Editing a nanobody against the Bacillota chemotaxis protein CheW

Target, CheW: MAERQYVIFKLCGEEYGVAIQHVQEITEYKQATSVPNVPDFIEGIINLRGNITPIVSLKKKFNLQEKEIKESNRIIIINLMDKQVGFIVDDASQVLTMDEKQIENPPELLTGIERQYIIGIGKVDEKIIILLDLEKILTEKEKQEIQAM

Starting nanobody, numbered sequentially along the chain: EVQLVESGGGVVQPGGSLRLSCAASGFTIGSSYMYWYRQAAGIERELIASILDDGTIYYVDSVKGRFTISRDNSENTMYLQMNSLRAEDTGLYYCARFGPEDDGGGPSEGLFRMYWGQGTLVTVSS

The predicted pose of the binder on its target:
């Protein structure tokens, strides 16, 4: 069966993964320039080597506790269709391979509407890794708003 | 400067074989995350195979058992052996590397980026 590779990152001490297929880069944190009339989880935009790139706060999208930005913070740049979008994370340090036997469905007690972003739960050694579909994190309206930016 | 140059593409009949090469410069292929992607007309690039710095290999289901990824660290070259080719394998094949601009540093040290070759065209047709 298929094995897949994931970029592993942290939010508030928990480990998450995103499929490598969509990842363009991991870069140092840059403070975004605010843009009016966007959802709260849109921090703004940055200029990434001439490309205007919208920046999303996953902590705000997931209603997690926010803390001060540190030098260890990273932005993961994802290709969504034909647009680059950045996601602020606490740390991004590994690429891991997981086969489907290491990935379980999310626990049934956690299958709320906010759980739709979760592809599965990876188990590697003693670690639990929450696998995300970043395309599902944004609604179609939000994707359209980002494309207009 | 990281450079990736693919070669070995061409026209082949269904059931045939091709071997693609990816010559790398500006970094050490054996210490890098290396990938093959392909792109059919009108479709996003799809990851099809990878070989990690520790030698761990990955394939998508559609090519598993038909394609073999390998590398020759002395030649700083990655290969994709494609057997039992099908019409749906037609596309532009890209070599890619995920890592820093040089051999130094991990993701916590700075920029980690997907670097792409120019692509080599594979056409499977009768």
């Amino acid at each position: 069966m298929a094995e897949r590779q994931y970029v592993i990152f942290k939010l508030c001490g928990e480990e998450y993964g995103v499929a490598i297929q969509h990842v363009q880069e991991i870069t140092e944190y840059k403070q975004a320039t605010s843009v009016p009339n966007v959802p709260d989880f849109i921090e703004g935009i940055i200029n990434l080597r001439g490309n205007i790139t919208p920046i999303v706060s996953l902590k705000k999208k997931f209603n997690l506790q926010e803390k001060e930005i540190k030098e260890s913070n990273r932005i993961i740049i994802i290709n969504l269709m034909d647009k680059q979008v950045g996601f602020i994370v606490d740390d991004a340090s590994q690429v891991l391979t997981m086969d489907e036997k290491q990935i379980e469905n999310p626990p049934e007690l956690l299958t709320g509407i906010e759980r739709q972003y979760i592809i599965g739960i990876g188990k590697v050694d003693e670690k639990i890794i929450i696998l995300l579909d970043l395309e599902k994190i944004l609604t179609e309206k939000e994707k359209q708003e980002i494309q207009a930016m | 400067e990281v450079q990736l140059v693919e070669s070995g593409g061409g026209v082949v009949q269904p059931g045939g074989s091709l071997r693609l090469s990816c010559a790398a410069s500006g970094f050490t292929i054996g210490s890098s995350y290396m990938y093959w992607y392909r792109q059919a007309a009108g479709i996003e690039r799809e990851l099809i195979a990878s070989i990690l710095d520790d030698g761990t290999i990955y394939y998508v289901d559609s090519v598993k058992g038909r394609f073999t990824i390998s590398r020759d660290n002395s030649e700083n070259t990655m290969y994709l052996q494609m057997n039992s080719l099908r019409a749906e394998d037609t596309g532009l094949y890209y070599c890619a590397r995920f890592g820093p601009e040089d051999d130094g540093g991990g993701p916590s040290e700075g920029l980690f980026r997907m670097y792409w070759g120019q692509g080599t065209l594979v056409t499977v047709s009768s």

All structures and binding changes here come from computational prediction, and none is measured.

1. The first candidate is Y35M in CDR1, where the tyrosine hydrogen-bonds to target Q5 and rests against target I20. According to the prediction, it binds about as well as the starting design, which remains the incumbent. Methionine keeps the I20 contact but gives up the hydrogen bond, suggesting that this bond is dispensable while the nonpolar contact survives.

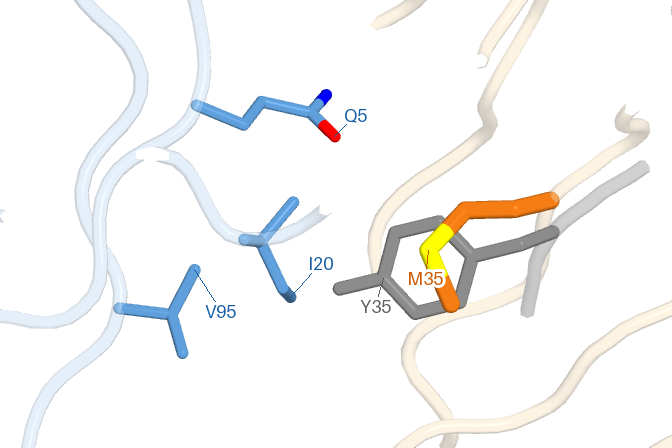
Y35M beside target Q5, I20 and V95, with the old side chain gray, the new one orange and the target's residues blue. Here and below, any dashes link polar atoms that lie close in one sampled model; the text counts only contacts that most of the models share.

2. S108T alters a CDR3 serine whose backbone hydrogen-bonds to target R74. Compared with the incumbent, the edit is predicted to reduce affinity sharply, and it is dropped. The variant cannot be placed reliably on CheW, so there are no contacts to explain why an added methyl group costs so much.

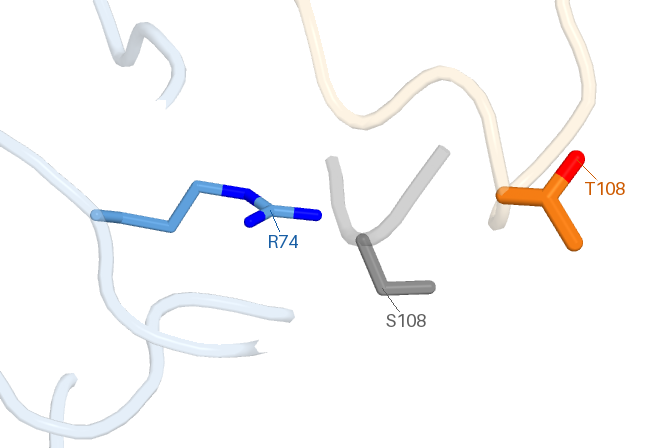
S108T near target R74, with the variant laid onto the earlier design's pose.

3. Y58S and S108I come together. The CDR2 tyrosine lies against target E3 and R4, while the serine has its backbone bond to target R74. This candidate outperforms the incumbent in predicted binding and replaces it. Binder S58 still touches E3, and binder I108 now contacts target I26, A92, S93 and Q94, with a backbone-to-backbone hydrogen bond to S93. Framework W116 also gains a hydrogen bond to target Q24. A larger nonpolar side chain covering the target's strands is a plausible source of the gain, though neither edit is tested alone.

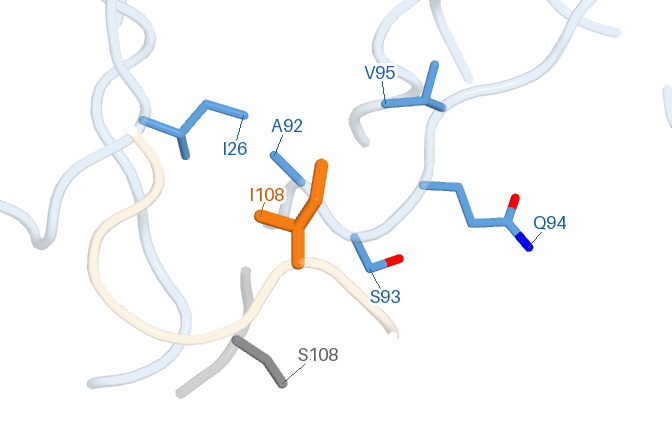
S108I among target I26, A92, S93, Q94 and V95, with the old binder laid onto the new pose.

4. E109P replaces a CDR3 glutamate that makes no consistent contact with CheW. The edit is predicted to leave affinity roughly unchanged, so the incumbent stays. The proline's backbone hydrogen-bonds to target R74. The loop apparently accepts a rigid residue here, but the extra bond brings no clear benefit.

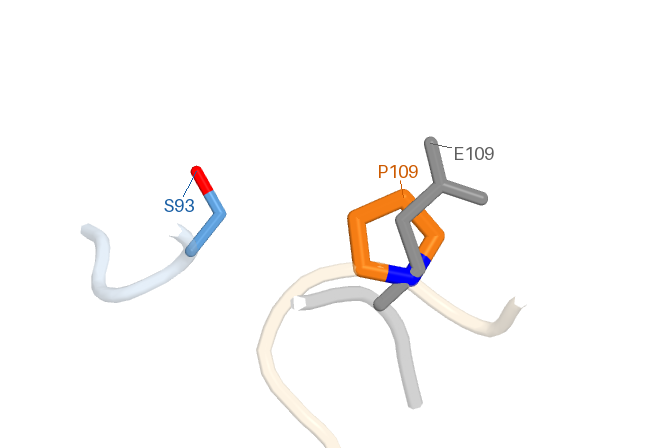
E109P shown with target S93.

5. L111A shortens a CDR3 leucine that leans on target E25 and T27. The variant's modelled binding beats the incumbent's, and the edit is carried forward. Alanine only grazes target I26, T27 and R74. Elsewhere, binder G110 gains a backbone hydrogen bond to R74 and binder D61 meets target A2, while binder Y37 loses its bond to the backbone of target Q21. Removing bulk may let the loop settle better against this largely polar patch.

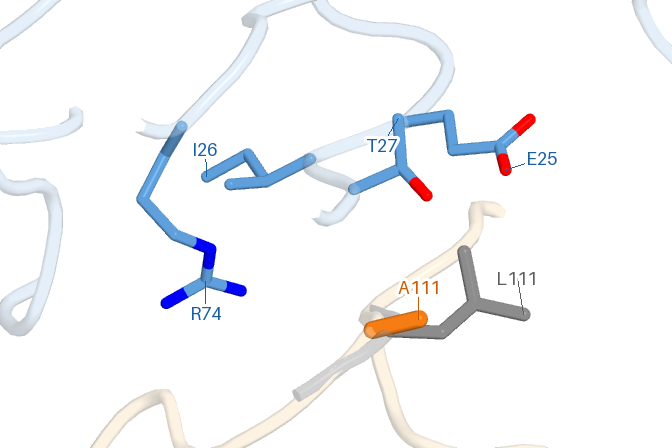
L111A next to target E25, I26, T27 and R74.

6. I108L and M114I both fall in CDR3. The isoleucine covers target I26 and A92 through Q94, pairing backbones with S93; the methionine touches target I20 and Q24, pairing backbones with Q24. In the prediction, this candidate underperforms the incumbent by a wide margin and is discarded. No trustworthy bound arrangement emerges. Both edits keep the residue hydrophobic but change its branching, so shape may matter at one or both sites.

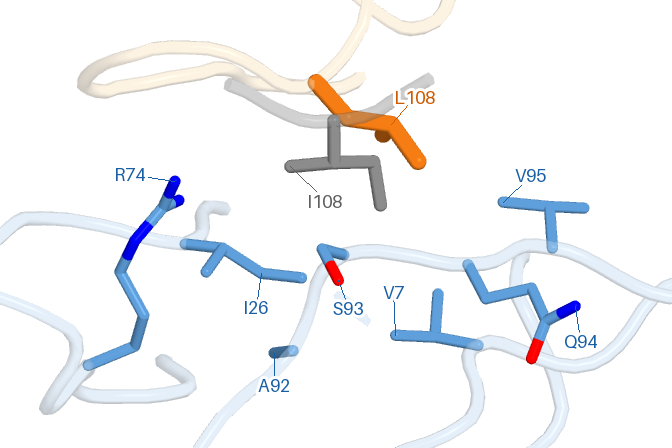
I108L with surrounding target residues, including I26, R74, A92 and S93.

7. This candidate combines E101I, E109P and F112Y in CDR3. Neither glutamate has a lasting target contact, and the phenylalanine's backbone hydrogen-bonds to that of target I26. According to the prediction, the variant binds better, and it becomes the incumbent. Binder Y112 keeps the backbone pairing, P109 bonds through its backbone to target R74, and binder I101 just brushes target E25 and I26. Binder I108 shifts from target I26 to E28, binder S58 trades a hydrogen bond to target Q5 for one to E3, and binder Y37 regains its bond to target Q21. Shedding negative charge near the acidic E25 and E28 may help. E109P alone changed little, so the gain probably needs at least one of the other edits.

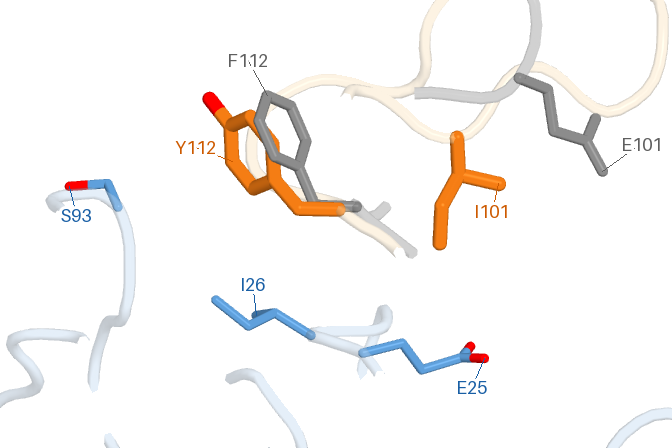
F112Y and E101I with target E25, I26 and S93.

8. Next come I108D, Y112F and R113Y. The isoleucine touches target E28, the tyrosine pairs backbones with target I26, and the CDR3 arginine forms a salt bridge with target E25 while lying against the like-charged target R49. Together the edits are predicted to reduce affinity greatly, and none is kept. Binder D108 puts a negative charge beside E28, and binder Y113 touches target Q24, E25 and R49 without a salt bridge. The backbone pairing survives, but binder P109 loses its bond to target R74. Poorer charge matching with the acidic strand is a likely cause.

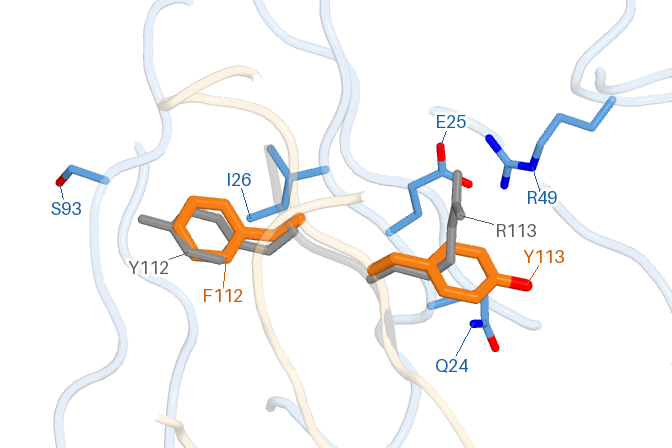
R113Y and Y112F beside target Q24, E25, I26 and R49.

9. S58H, I101R and P109E replace a serine hydrogen-bonded to target E3, an isoleucine skimming target E25 and I26, and a proline whose backbone bonds to target R74. Computed binding falls far short of the incumbent's, so the set is rejected. Binder R101 forms salt bridges with target E25 and E28 and a hydrogen bond to T27, but also approaches the positive target R49. Binder H58 and E109 lose their predecessors' hydrogen bonds, and binder I108 leaves E28. Those losses and the repulsion may outweigh the new salt bridges.

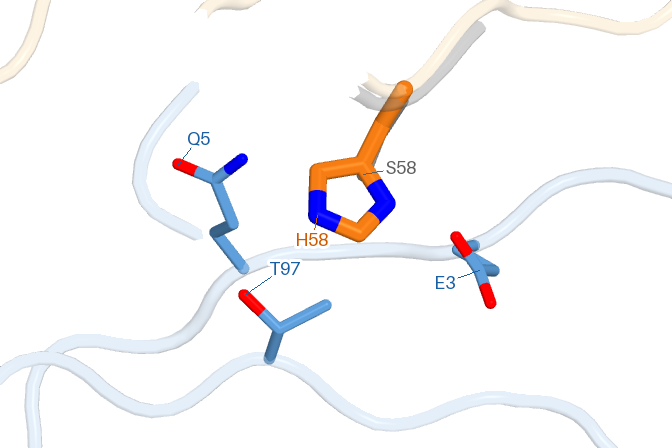
S58H with target E3, Q5 and T97.

10. F98W is paired with A111S. The CDR3 phenylalanine sits on a hydrophobic patch of target I20, V23, I26 and V95, and the alanine lightly touches target I26 and R74. The prediction has this variant binding much like the incumbent, which stays. Tryptophan holds the same patch and reaches target E25, serine makes only glancing contacts, and binder Y35 loses its hold on target Q5. The patch seems to accommodate a larger ring, perhaps at a neighbour's expense.

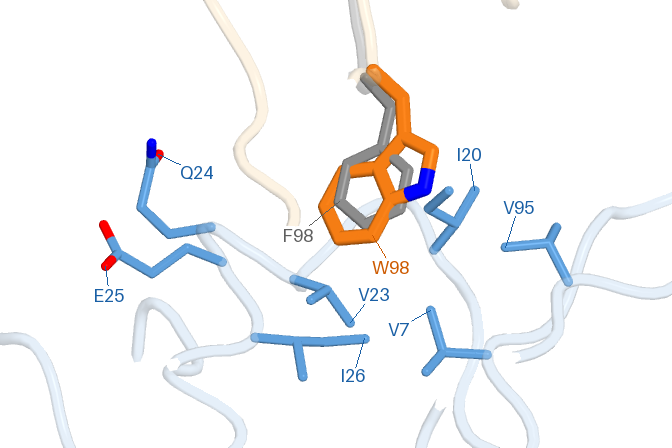
F98W among target residues including I20, V23, E25, I26 and V95.

11. T56R, I108Y and Y112H change a CDR2 threonine that scarcely reaches target E3, the isoleucine on target E28, and the tyrosine paired with target I26. The combination is expected to weaken affinity considerably and is set aside. Binder Y108 contacts target T27, E28 and R74 and hydrogen-bonds to the I26 backbone. Binder H112 keeps its pairing, and R56 only grazes target T97. Meanwhile binder F98 loses target I26 and binder S50 loses its bond to target Q5, so the new contacts may come at the price of established ones.

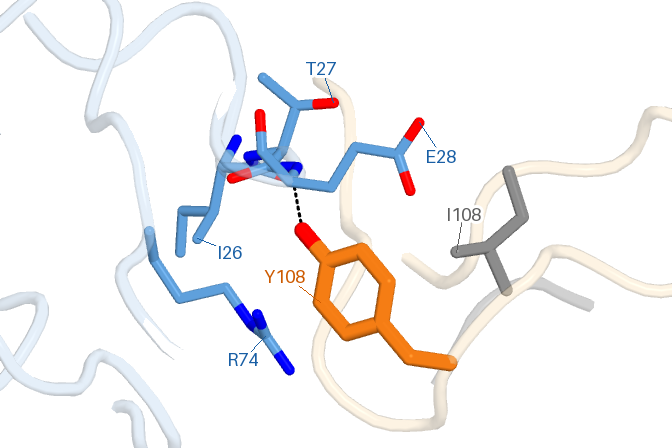
I108Y against target I26, T27, E28 and R74.

12. T56S and A111V edit two residues with only faint contacts, the threonine to target E3 and the alanine to target I26 and R74. The candidate's predicted binding underperforms the incumbent's, and both edits are dropped. Binder S56 has no stable contact. Binder V111 presses on R74, while binder G110 loses its backbone bond to that arginine and binder S58 its bond to E3. Valine may hold the loop away from the target, consistent with alanine's earlier advantage over leucine.

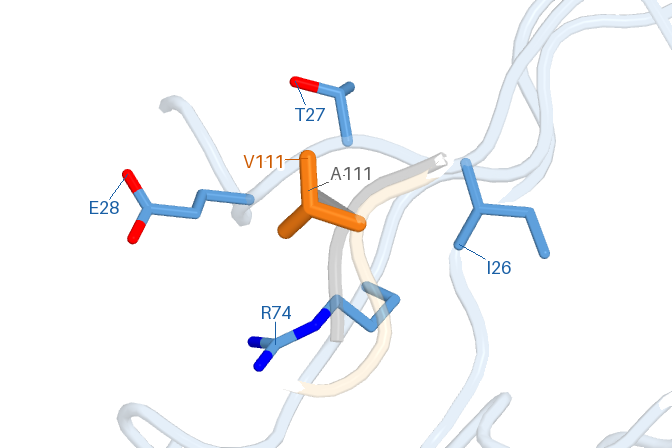
A111V near target I26, T27, E28 and R74.

13. I108S, A111V and Y112F affect the isoleucine touching target E28, the alanine near target I26 and R74, and the tyrosine paired with I26. According to the prediction, this variant binds worse, leaving the incumbent in place. Binder S108 makes no steady contact, V111 lies against target T27 and E28, and binder F112 adds packing against I26 to its backbone bond. Losing the isoleucine's contact or adding bulk at binder position 111 could each contribute.

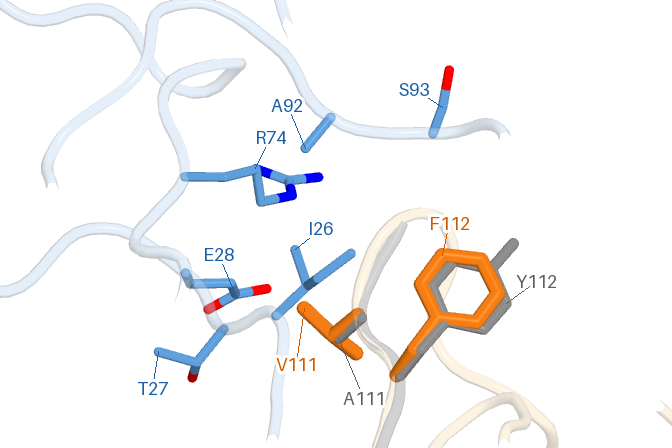
Y112F and A111V with target I26, T27, E28, R74, A92 and S93.

14. G110S adds a side chain to the CDR3 glycine whose backbone hydrogen-bonds to target R74. Relative to the incumbent, it is predicted to cut affinity steeply and is not kept. The modelled complex is too uncertain to read contacts from. Glycine allows backbone angles and close approaches that other residues resist, and this loop may need one or the other.

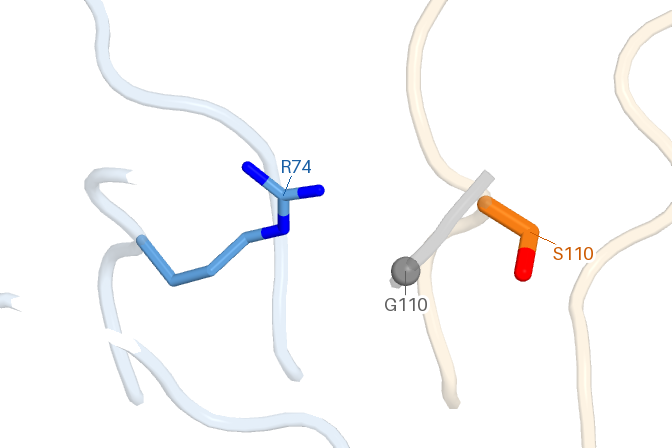
G110S beside target R74.

15. M114Y replaces the methionine that touches target I20 and Q24 and bonds to Q24 through its backbone. The variant's computed binding trails the incumbent's badly, so methionine stays. Tyrosine retains the backbone pairing, contacts target I20 and V23, and hydrogen-bonds to the I20 backbone. However, the other Q24 contacts disappear, as do the bonds from binder Y37 to target Q21 and binder K64 to target M1. A rigid ring may fit this spot less well than a flexible, unbranched chain.

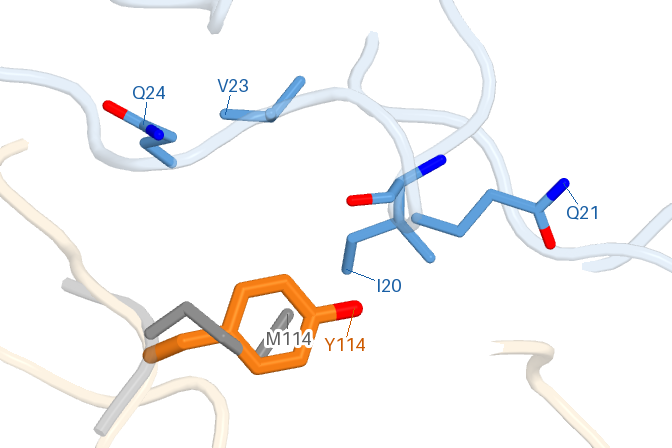
M114Y among target I20, Q21, V23 and Q24.

16. Y35H and R113Y replace the tyrosine that engages target Q5 and I20 and the arginine that bridges to target E25 beside R49. The prediction has this candidate binding far worse than the incumbent, and it is rejected. It yields no dependable pose, so contacts cannot explain the result. R113Y also appears in candidate 8, which makes the salt bridge a suspect, but that edit is never tested alone.

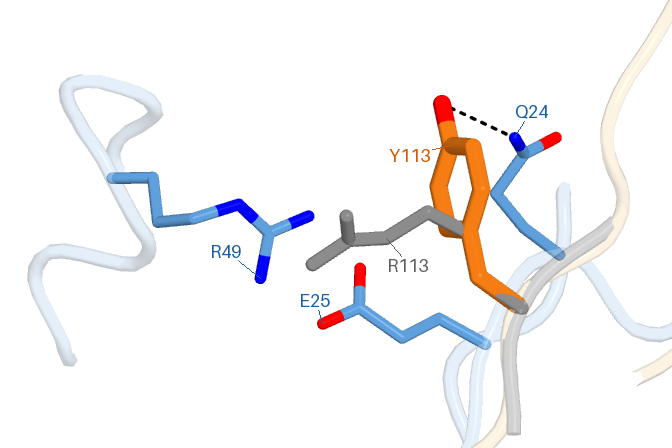
R113Y with target Q24, E25 and R49.

The best design overall is candidate 7, which carries Y58S, E101I, S108I, E109P, L111A and F112Y. It is predicted to bind far better than the starting nanobody, and its interface is modelled with confidence.

Final sequence: EVQLVESGGGVVQPGGSLRLSCAASGFTIGSSYMYWYRQAAGIERELIASILDDGTISYVDSVKGRFTISRDNSENTMYLQMNSLRAEDTGLYYCARFGPIDDGGGPIPGAYRMYWGQGTLVTVSS

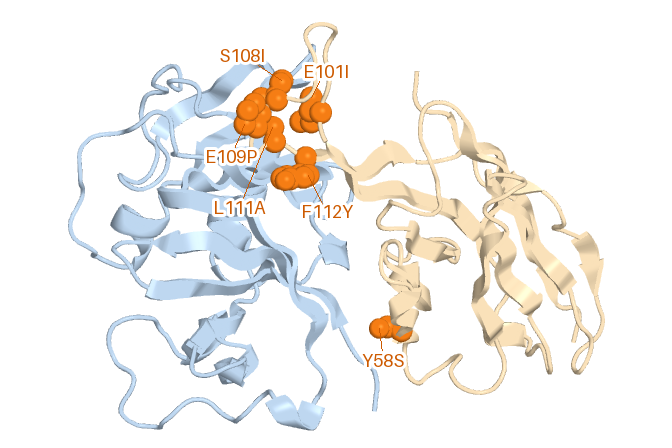
The whole final complex, with CheW pale blue, the nanobody pale orange and the side chains that differ from the start as orange spheres.

Against CheW, the predictions favor a CDR3 that runs along the target's Q24 to I26 strand, pairing backbones through binder positions 112 and 114. Tyrosine and phenylalanine both support that pairing at 112, while methionine is preferred at 114. An aromatic residue at binder 98 covers target I20, V23, I26 and V95, and arginine at binder 113 meets target E25. Near target E28 and R74, the favored loop has isoleucine at 108, glycine at 110 and a small residue at 111, with proline accepted at 109. Outside CDR3, binder Y35, S50 and L52 meet target Q5, binder Y37 and L47 meet target Q21, and binder S58 meets target E3.

The predictions argue against serine at binder 110, bulk at 111, tyrosine at 114 and threonine at 108. Less certainly, because those edits come in groups, they also discourage acidic residues near target E25 and E28, other replacements for binder I108, and giving up binder R113. New salt bridges and hydrogen bonds do not by themselves improve predicted binding, so check what an edit displaces as well as what it adds.